# Side-chain replacements in an antibody Fv against an IS110 family transposase

The target is a bacterial IS110 family transposase.

Target sequence: MIYVEIDIAKDKHDCYIVTSDGVFISDNLRITNTLEGFNTLHSIISSNCQVASDVRIGLEATGHYGINLENFLRTKGYQLTIFNPLAVASFRKS

Starting Fv, with heavy (HC) and light (LC) chains each numbered sequentially: VH: EVQLVQSGAEVKKPGSSVKVSCKASGYILADNPLHWVRQAPGQGLEWIGAIHAKYGVKKYAQKFQGRVTLTSDKSTSTAYMELSSLRSEDTAVYYCARASLSNYAFDVWGQGTTVTVSS VL: DIQMTQSPSSLSASVGDRVTITCRASEHVFTDLSWYQQKPGKVPKLLIYNADSLEEGVPSRFSGSGSGTDFTLTISSLQPEDVATYYCQHSYFYVYTFGQGTRLEIK

Predicted structure:
């Protein structure tokens, strides 16, 4: 099982890729908000597992900056979870 | 102009190894995945594996797992494919090919390297 | 590894004919499918990527279609220079296997 967390930004996205055993495949991957960046992320994920169903991807809901990446990932058959960054920030304050 | 230029033909004995080089020009080798493909005489294309040096990614077809090693050298802009424990059925033309970052199809191919395995 | 099966293995057609070559994946590959042309003595050349997108410089008589497991390459009006072997290839996950090829000849 591969877990991917993506911090969405305007021009670039920070990606964290970890196995279910807690081993980081990458903790410093930054991709451009372009098809080339999206394909780079897909290539790294898919070189560490055999099927998209073994991957869980979490994205922040940050308006429209993540829409293109979300659409790309759906065309690859990944299972996506979109979560509210404001809820995460409120939890951390508590 | 983007080009991939491969090393010359090789004649090898069974049980030995071969190391084919692929020199890139017109782009930064490590930025794109580089794939290796072979074609035995009169046969179809067979994917061997890929290296994406910028991200430390290597992947191999199951058939070649354990016999093939893909490496690259940034200072010489050259990638290498080493195939060990050679058999007569490894006789083929070996190609390197660059994958486009926008679609991952192979948009640039090397000229091919003929490897002949015979006693 | 995902297996790619092309049909037919060889084909003979007349200039001007509509030619159809099919490719079937053993597992779902979405639209991660490319088509290559290899003329005798030449290196392969990319024709179609992402199942249906035409590579720059490729004649518009070539088209691709399909998704999932079943894909088609079509030549709308066969020309003499189209004599070649055609290969499909998936680029979905981990490995990028080729079909066995389809040899196209002119009658």
């Amino acid at each position: 099982m591969i877990y991917v967390e993506i911090d969405i930004a305007k021009d670039k996205h920070d990606c964290y890729i970890v196995t279910s055993d807690g081993v980081f495949i990458s903790d410093n991957l930054r991709i451009t908000n372009t098809l080339e960046g999206f394909n780079t992320l897909h290539s790294i994920i898919s070189s560490n597992c055999q099927v998209a169903s073994d991957v869980r991807i979490g994205l922040e809901a940050t308006g429209h900056y993540g829409i293109n990446l979300e659409n790309f990932l759906r065309t690859k058959g990944y299972q996506l979870t979109i979560f509210n960054p404001l809820a995460v920030a409120s939890f951390r304050k508590s | 102009e983007v080009q991939l230029v491969q090393s010359g033909a090789e004649v090898k004995k069974p049980g030995s190894s071969v190391k084919v080089s692929c020199k890139a020009s017109g782009y930064i080798l490590a930025d794109n995945p580089l794939h290796w493909v072979r074609q035995a005489p009169g046969q179809g294309l067979e994917w061997i594996g890929a290296i994406h040096a910028k991200y430390g990614v290597k992947k191999y077809a199951q058939k070649f797992q354990g016999r093939v090693t893909l490496t690259s050298d940034k200072s010489t802009s050259t990638a290498y494919m080493e195939l060990s424990s050679l058999r007569s059925e490894d006789t083929a033309v070996y190609y390197c090919a660059r994958a486009s970052l926008s679609n991952y199809a192979f948009d640039v191919w090397g000229q091919g390297t003929t490897v002949t395995v015979s006693s | 590894d995902i297996q790619m099966t092309q049909s037919p293995s060889s084909l003979s057609a007349s200039v001007g004919d509509r030619v159809t070559i099919t490719c079937r994946a053993s597992e779902h590959v979405f639209t991660d499918l490319s088509w290559y042309q290899q003329k005798p003595g030449k290196v392969p050349k990319l024709l179609i990527y992402n199942a249906d997108s035409l590579e720059e410089g490729v004649p518009s008589r070539f088209s691709g279609s399909g998704s999932g497991t079943d894909f088609t390459l079509t030549i709308s009006s066969l020309q003499p220079e189209d004599v070649a072997t055609y290969y499909c290839q998936h680029s979905y996950f981990y490995v990028y296997t080729f079909g066995q090829g389809t040899r196209l000849e002119i009658k």

All structures and binding effects described here are predicted by computation, and none has been measured.

1. The first mutant combines HC Leu101Trp with LC Asp32Gln. In the starting design, Leu101 rests against target Glu36 and makes a backbone hydrogen bond to target Asn39, while Asp32 forms a salt bridge with target Lys76. Predicted binding is much weaker, and the starting design stays. No reliable bound structure emerges. The lost charge, the bulky indole or both could be responsible.

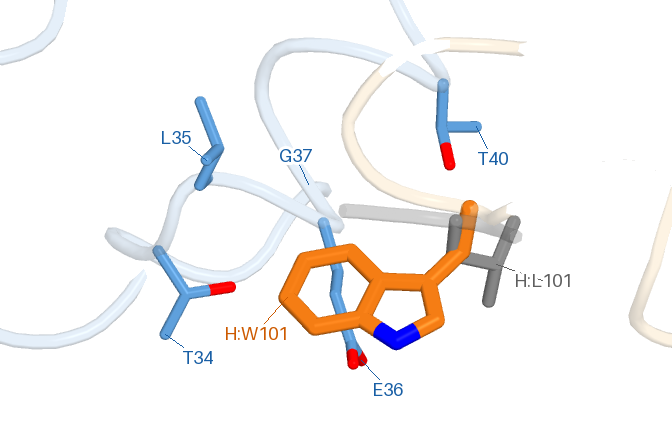
HC Leu101Trp overlaid on the earlier pose near target Leu35, Glu36 and Thr40, with the old side chain gray, the new one orange and target residues blue. Dashes in these pictures mark polar contacts in a single prediction; some don't hold up in repeat predictions, and the text doesn't count them.

2. LC Asp32Tyr, made alone, exchanges the charged partner of target Lys76 for a neutral aromatic ring. Computed binding goes down sharply, and the replacement is dropped. The model cannot place this Fv with confidence. Tyrosine cannot form the salt bridge, although its size might also be a problem.

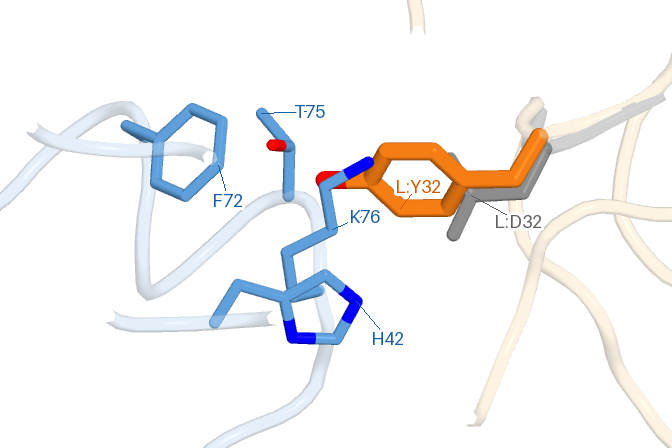
LC Asp32Tyr overlaid on the earlier pose, with target His42, Phe72, Thr75 and Lys76.

3. LC Phe30His alters a ring that lies against target Thr75, Lys76 and Gly77, at the end of a helix. The replacement is computed to be favorable, and this mutant becomes the best design so far. Histidine keeps the Lys76 contact and hydrogen-bonds to the Thr75 backbone, while HC Tyr104 loses its hydrogen bond to the backbone of target Asn39. The gain may owe as much to removing a large hydrophobic ring from a polar helix end as to the new bond.

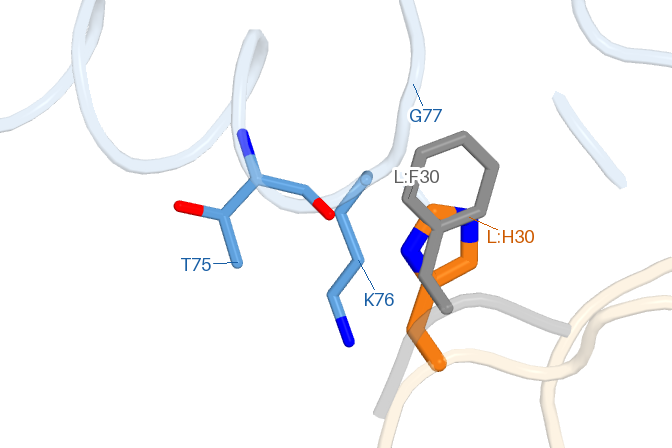
LC Phe30His beside target Thr75, Lys76 and Gly77.

4. LC Asp32Asn turns the carboxylate facing target Lys76 into an amide of nearly the same shape. By the model, the mutant is far less likely to bind, so aspartate stays. No dependable complex is obtained. Because asparagine preserves size and can still form hydrogen bonds, the negative charge is probably what this position needs.

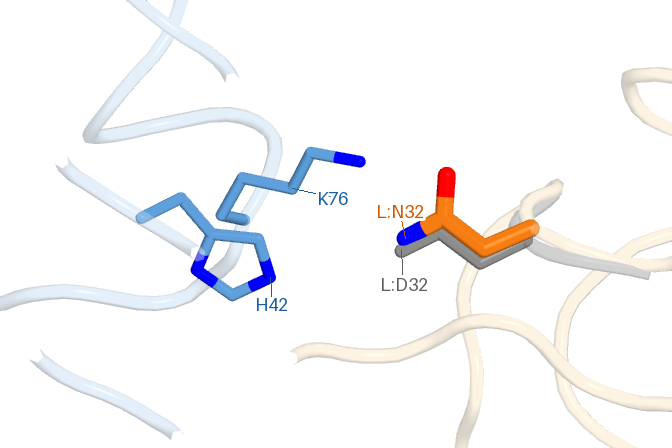
LC Asp32Asn overlaid on the earlier pose, with target His42 and Lys76.

5. HC Ser102Asn is paired with LC Asp32Trp. The serine makes a backbone hydrogen bond to target Asn39, and the aspartate pairs with target Lys76. The combination is predicted to be very harmful and is discarded. Its binding geometry is uncertain. Loss of the salt bridge would be explanation enough, so little can be concluded about Asn102.

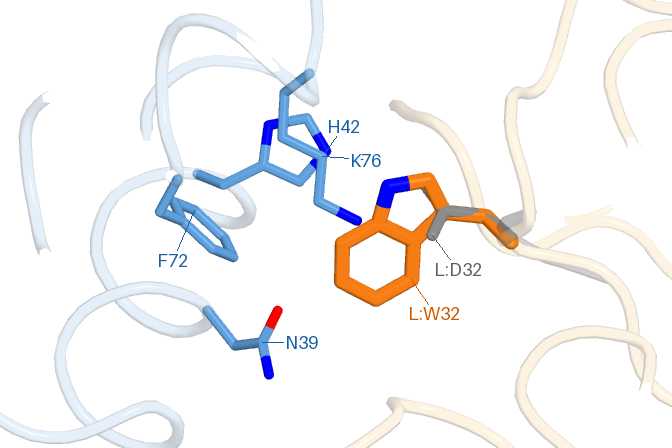
LC Asp32Trp overlaid on the earlier pose, with target Asn39, His42, Phe72 and Lys76.

6. LC Tyr96Thr shortens a side chain that only grazes target Ser43. Predicted binding is much weaker than for the best design so far, and tyrosine is retained. The model finds no convincing placement for the mutant. So slight a target contact does not explain the result; the ring may instead brace the neighboring binding loops.

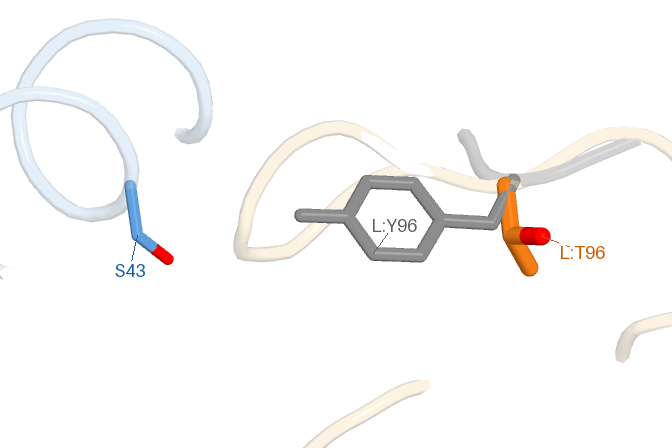
LC Tyr96Thr overlaid on the earlier pose near target Ser43.

7. HC Tyr104Leu replaces a ring lying against target Asn39 and Ser43, one helical turn apart. Computed binding goes up, and Leu104 joins LC His30 in the best design so far. Leucine touches the same target residues, and LC Asp32 gains close packing with target Lys76. A smaller aliphatic side chain may fit this helix face better and let the Fv settle more snugly.

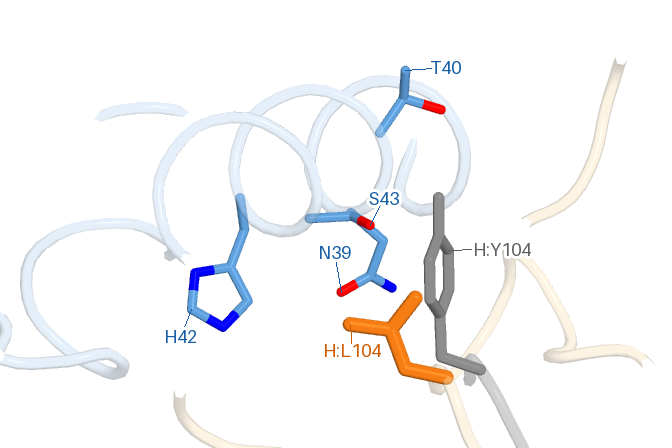
HC Tyr104Leu against target Asn39, Thr40, His42 and Ser43.

8. LC Phe93Ser removes a ring nestled among target His42, Ser46, Cys49, Gln50, Val51, Ala52 and Tyr78. This is computed to be highly unfavorable and is not kept. No well-defined complex results. Phenylalanine appears to fill a partly hydrophobic pocket between the helix and nearby loops, which a small, polar serine would leave empty.

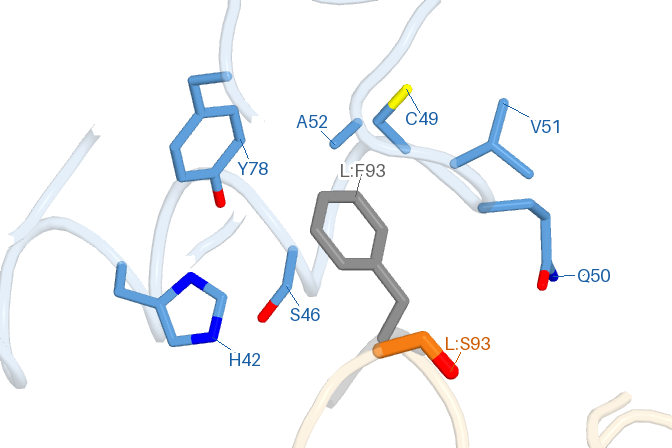
LC Phe93Ser among target His42, Ser46, Val51, Tyr78 and their neighbors.

9. HC Ser102Arg and HC Leu104His are made together. Ser102 has a backbone hydrogen bond to target Asn39, and Leu104 contacts target Asn39 and Ser43. The model rates this mutant less likely to bind, so neither replacement is carried forward. Arginine keeps the backbone bond and reaches target Leu35 and Glu36. Histidine hydrogen-bonds to Asn39 but leaves Ser43, and LC Asp32 loses its close packing with target Lys76. The new polar contacts may not repay the cost of shedding water, although the two replacements cannot be judged separately.

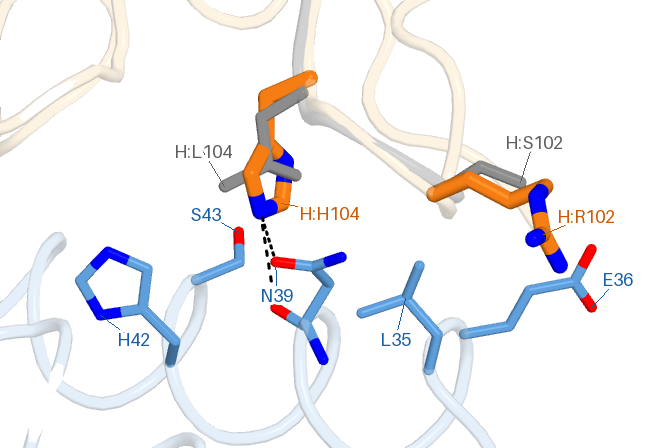
HC Ser102Arg and Leu104His with target Leu35, Glu36, Asn39, His42 and Ser43.

10. LC His30Val removes the imidazole that hydrogen-bonds to the backbone of target Thr75 and leans on target Lys76. Predicted binding is about the same, and the best design so far keeps histidine. Valine only brushes those residues. The hydrogen bond therefore seems dispensable, which suggests that mutant 3 benefits mainly from losing phenylalanine.

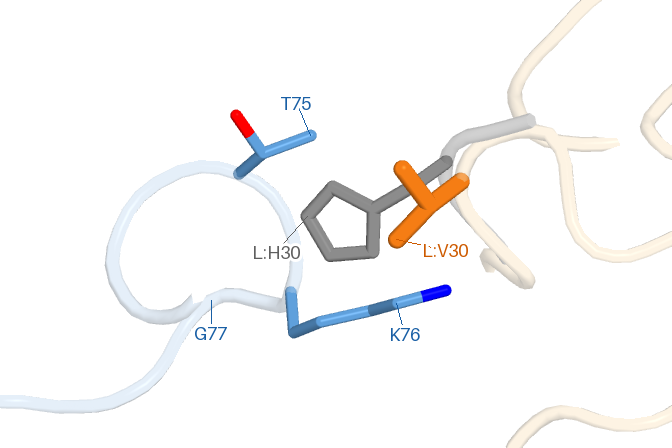
LC His30Val beside target Thr75, Lys76 and Gly77.

11. HC Tyr55Asn replaces a ring that covers target Leu29, Thr40 and Ile44. Computed binding hardly changes, and tyrosine stays. The Fv shifts, with Asn55 hydrogen-bonding to target Asn48. HC Lys59 trades its contact with target Ser47 for hydrogen bonds to the backbones of target Ser46 and Cys49. HC Ser102 gains a backbone bond to target Ser43, while HC Leu101 loses its contacts with target Glu36 and Asn39. The gains and losses apparently cancel.

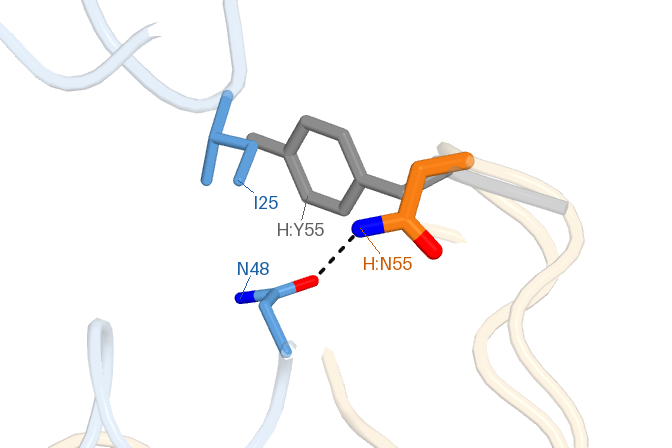
HC Tyr55Asn, with the old binder overlaid on the new pose near target Ile25 and Asn48.

12. HC Lys59Pro is combined with LC His30Val. The lysine lies against target Ser47, and the histidine engages target Thr75 and Lys76. Predicted binding is stronger, and both replacements enter the best design so far. Proline keeps the Ser47 contact, while valine just reaches Thr75. LC Asp32 loses its close packing with Lys76, and LC Tyr94 loses a backbone hydrogen bond with target Ser46 and its contact with target Gln50. Since Val30 alone is neutral, proline is the likely source of the gain, perhaps in concert with valine. The contacts do not show why, but proline may stiffen the backbone in a useful conformation.

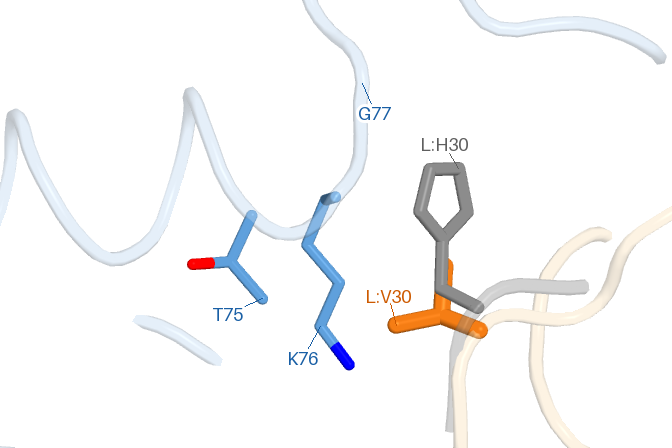
LC His30Val with target Thr75, Lys76 and Gly77.

13. HC His52Val changes a residue in marginal contact with target Thr40 and Ser43. The replacement is predicted to be harmless but offers no gain, and it is not adopted. Valine makes no consistent contact with the target, suggesting that the histidine's light touch contributes little.

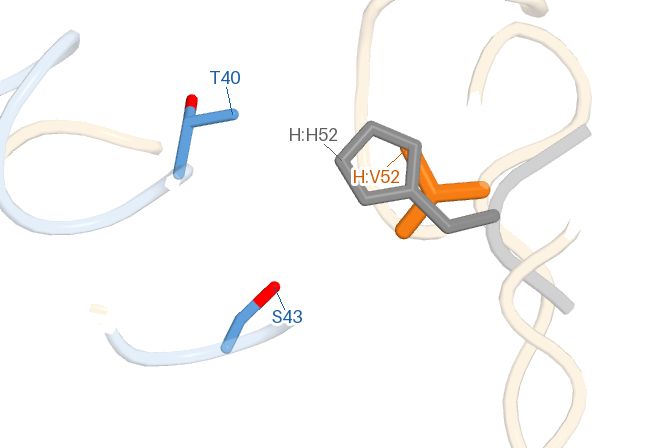
HC His52Val near target Thr40 and Ser43.

14. HC Asn103Thr exchanges one small polar residue for another at a position that skims target Asn39. Computed binding stays about level, and asparagine remains. Threonine touches Asn39 just as lightly, so either side chain probably plays only a minor part at the interface.

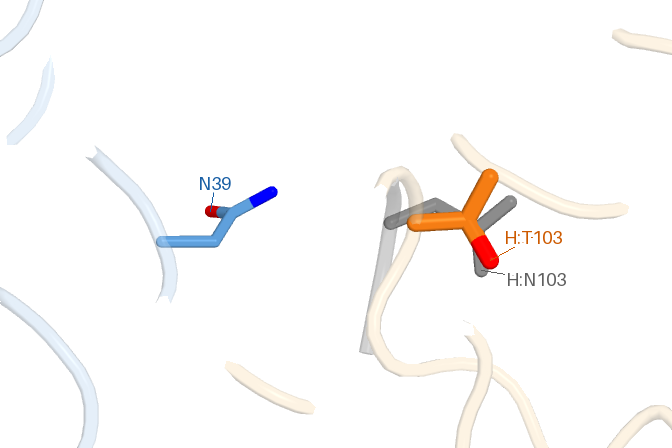
HC Asn103Thr near target Asn39.

15. LC Val30Ser accompanies LC Tyr94Ser. The valine scarcely meets target Thr75, whereas the tyrosine rests on target Ser46 and Ser47. The pair is computed to be unfavorable and is set aside. Ser30 remains in faint contact with Thr75. Ser94 forms a backbone-to-backbone hydrogen bond with Ser46, and it both touches and hydrogen-bonds to target Gln50. These contacts may not make up for the lost aromatic surface, but an effect of Ser30 cannot be excluded.

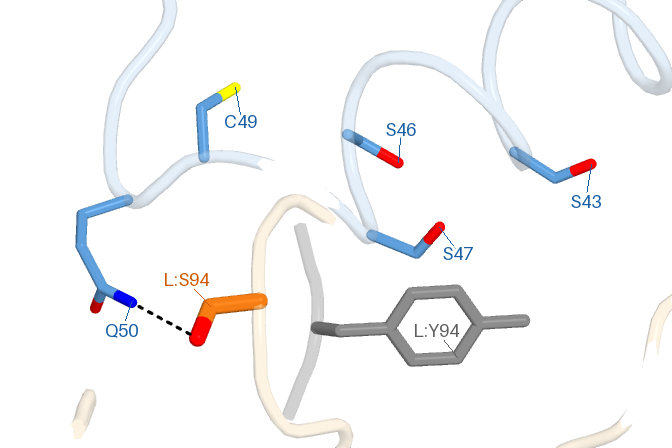
LC Tyr94Ser with target Ser43, Ser46, Ser47, Cys49 and Gln50.

The best design overall is mutant 12, which differs from the start by HC Lys59Pro, HC Tyr104Leu and LC Phe30Val. Its predicted binding is much stronger than that of the starting Fv, and its interface is modelled with confidence.

Final sequence: VH: EVQLVQSGAEVKKPGSSVKVSCKASGYILADNPLHWVRQAPGQGLEWIGAIHAKYGVKPYAQKFQGRVTLTSDKSTSTAYMELSSLRSEDTAVYYCARASLSNLAFDVWGQGTTVTVSS VL: DIQMTQSPSSLSASVGDRVTITCRASEHVVTDLSWYQQKPGKVPKLLIYNADSLEEGVPSRFSGSGSGTDFTLTISSLQPEDVATYYCQHSYFYVYTFGQGTRLEIK

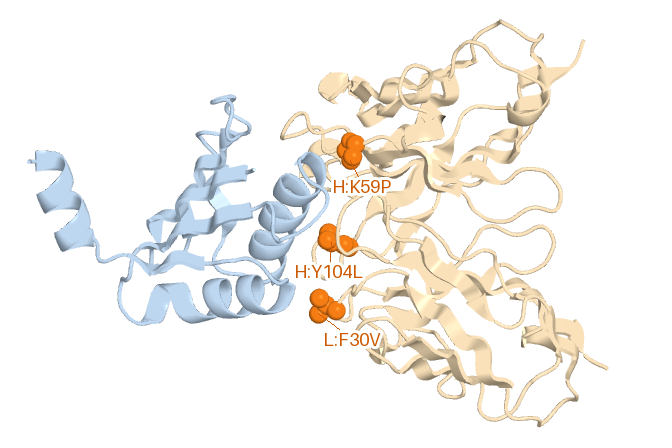
The final complex, with the target pale blue, the binder pale orange and side chains that differ from the start shown as orange spheres.

For this target, the predictions favor a negative charge at LC 32 to pair with target Lys76, and a large hydrophobic ring at LC 93 to fill the pocket around target His42, Val51 and Tyr78. They also favor tyrosine at LC 96, possibly as structural support, and less certainly at LC 94. Along the target helix, they prefer leucine to tyrosine at HC 104 and, alongside LC Val30, proline to lysine at HC 59. HC Leu101 and Ser102 hold target Glu36 and Asn39, while HC Tyr55 and Val57 cover target Ile44.

The model allows more freedom at LC 30, where histidine and valine serve about equally, and it tolerates the replacements tried at HC 52, 55 and 103, although Asn55 shifts the pose. It disfavors a neutral residue at LC 32, phenylalanine at LC 30, and small polar residues at LC 93 or 96. Trading packed side chains for additional hydrogen bonds does not reliably improve predicted binding.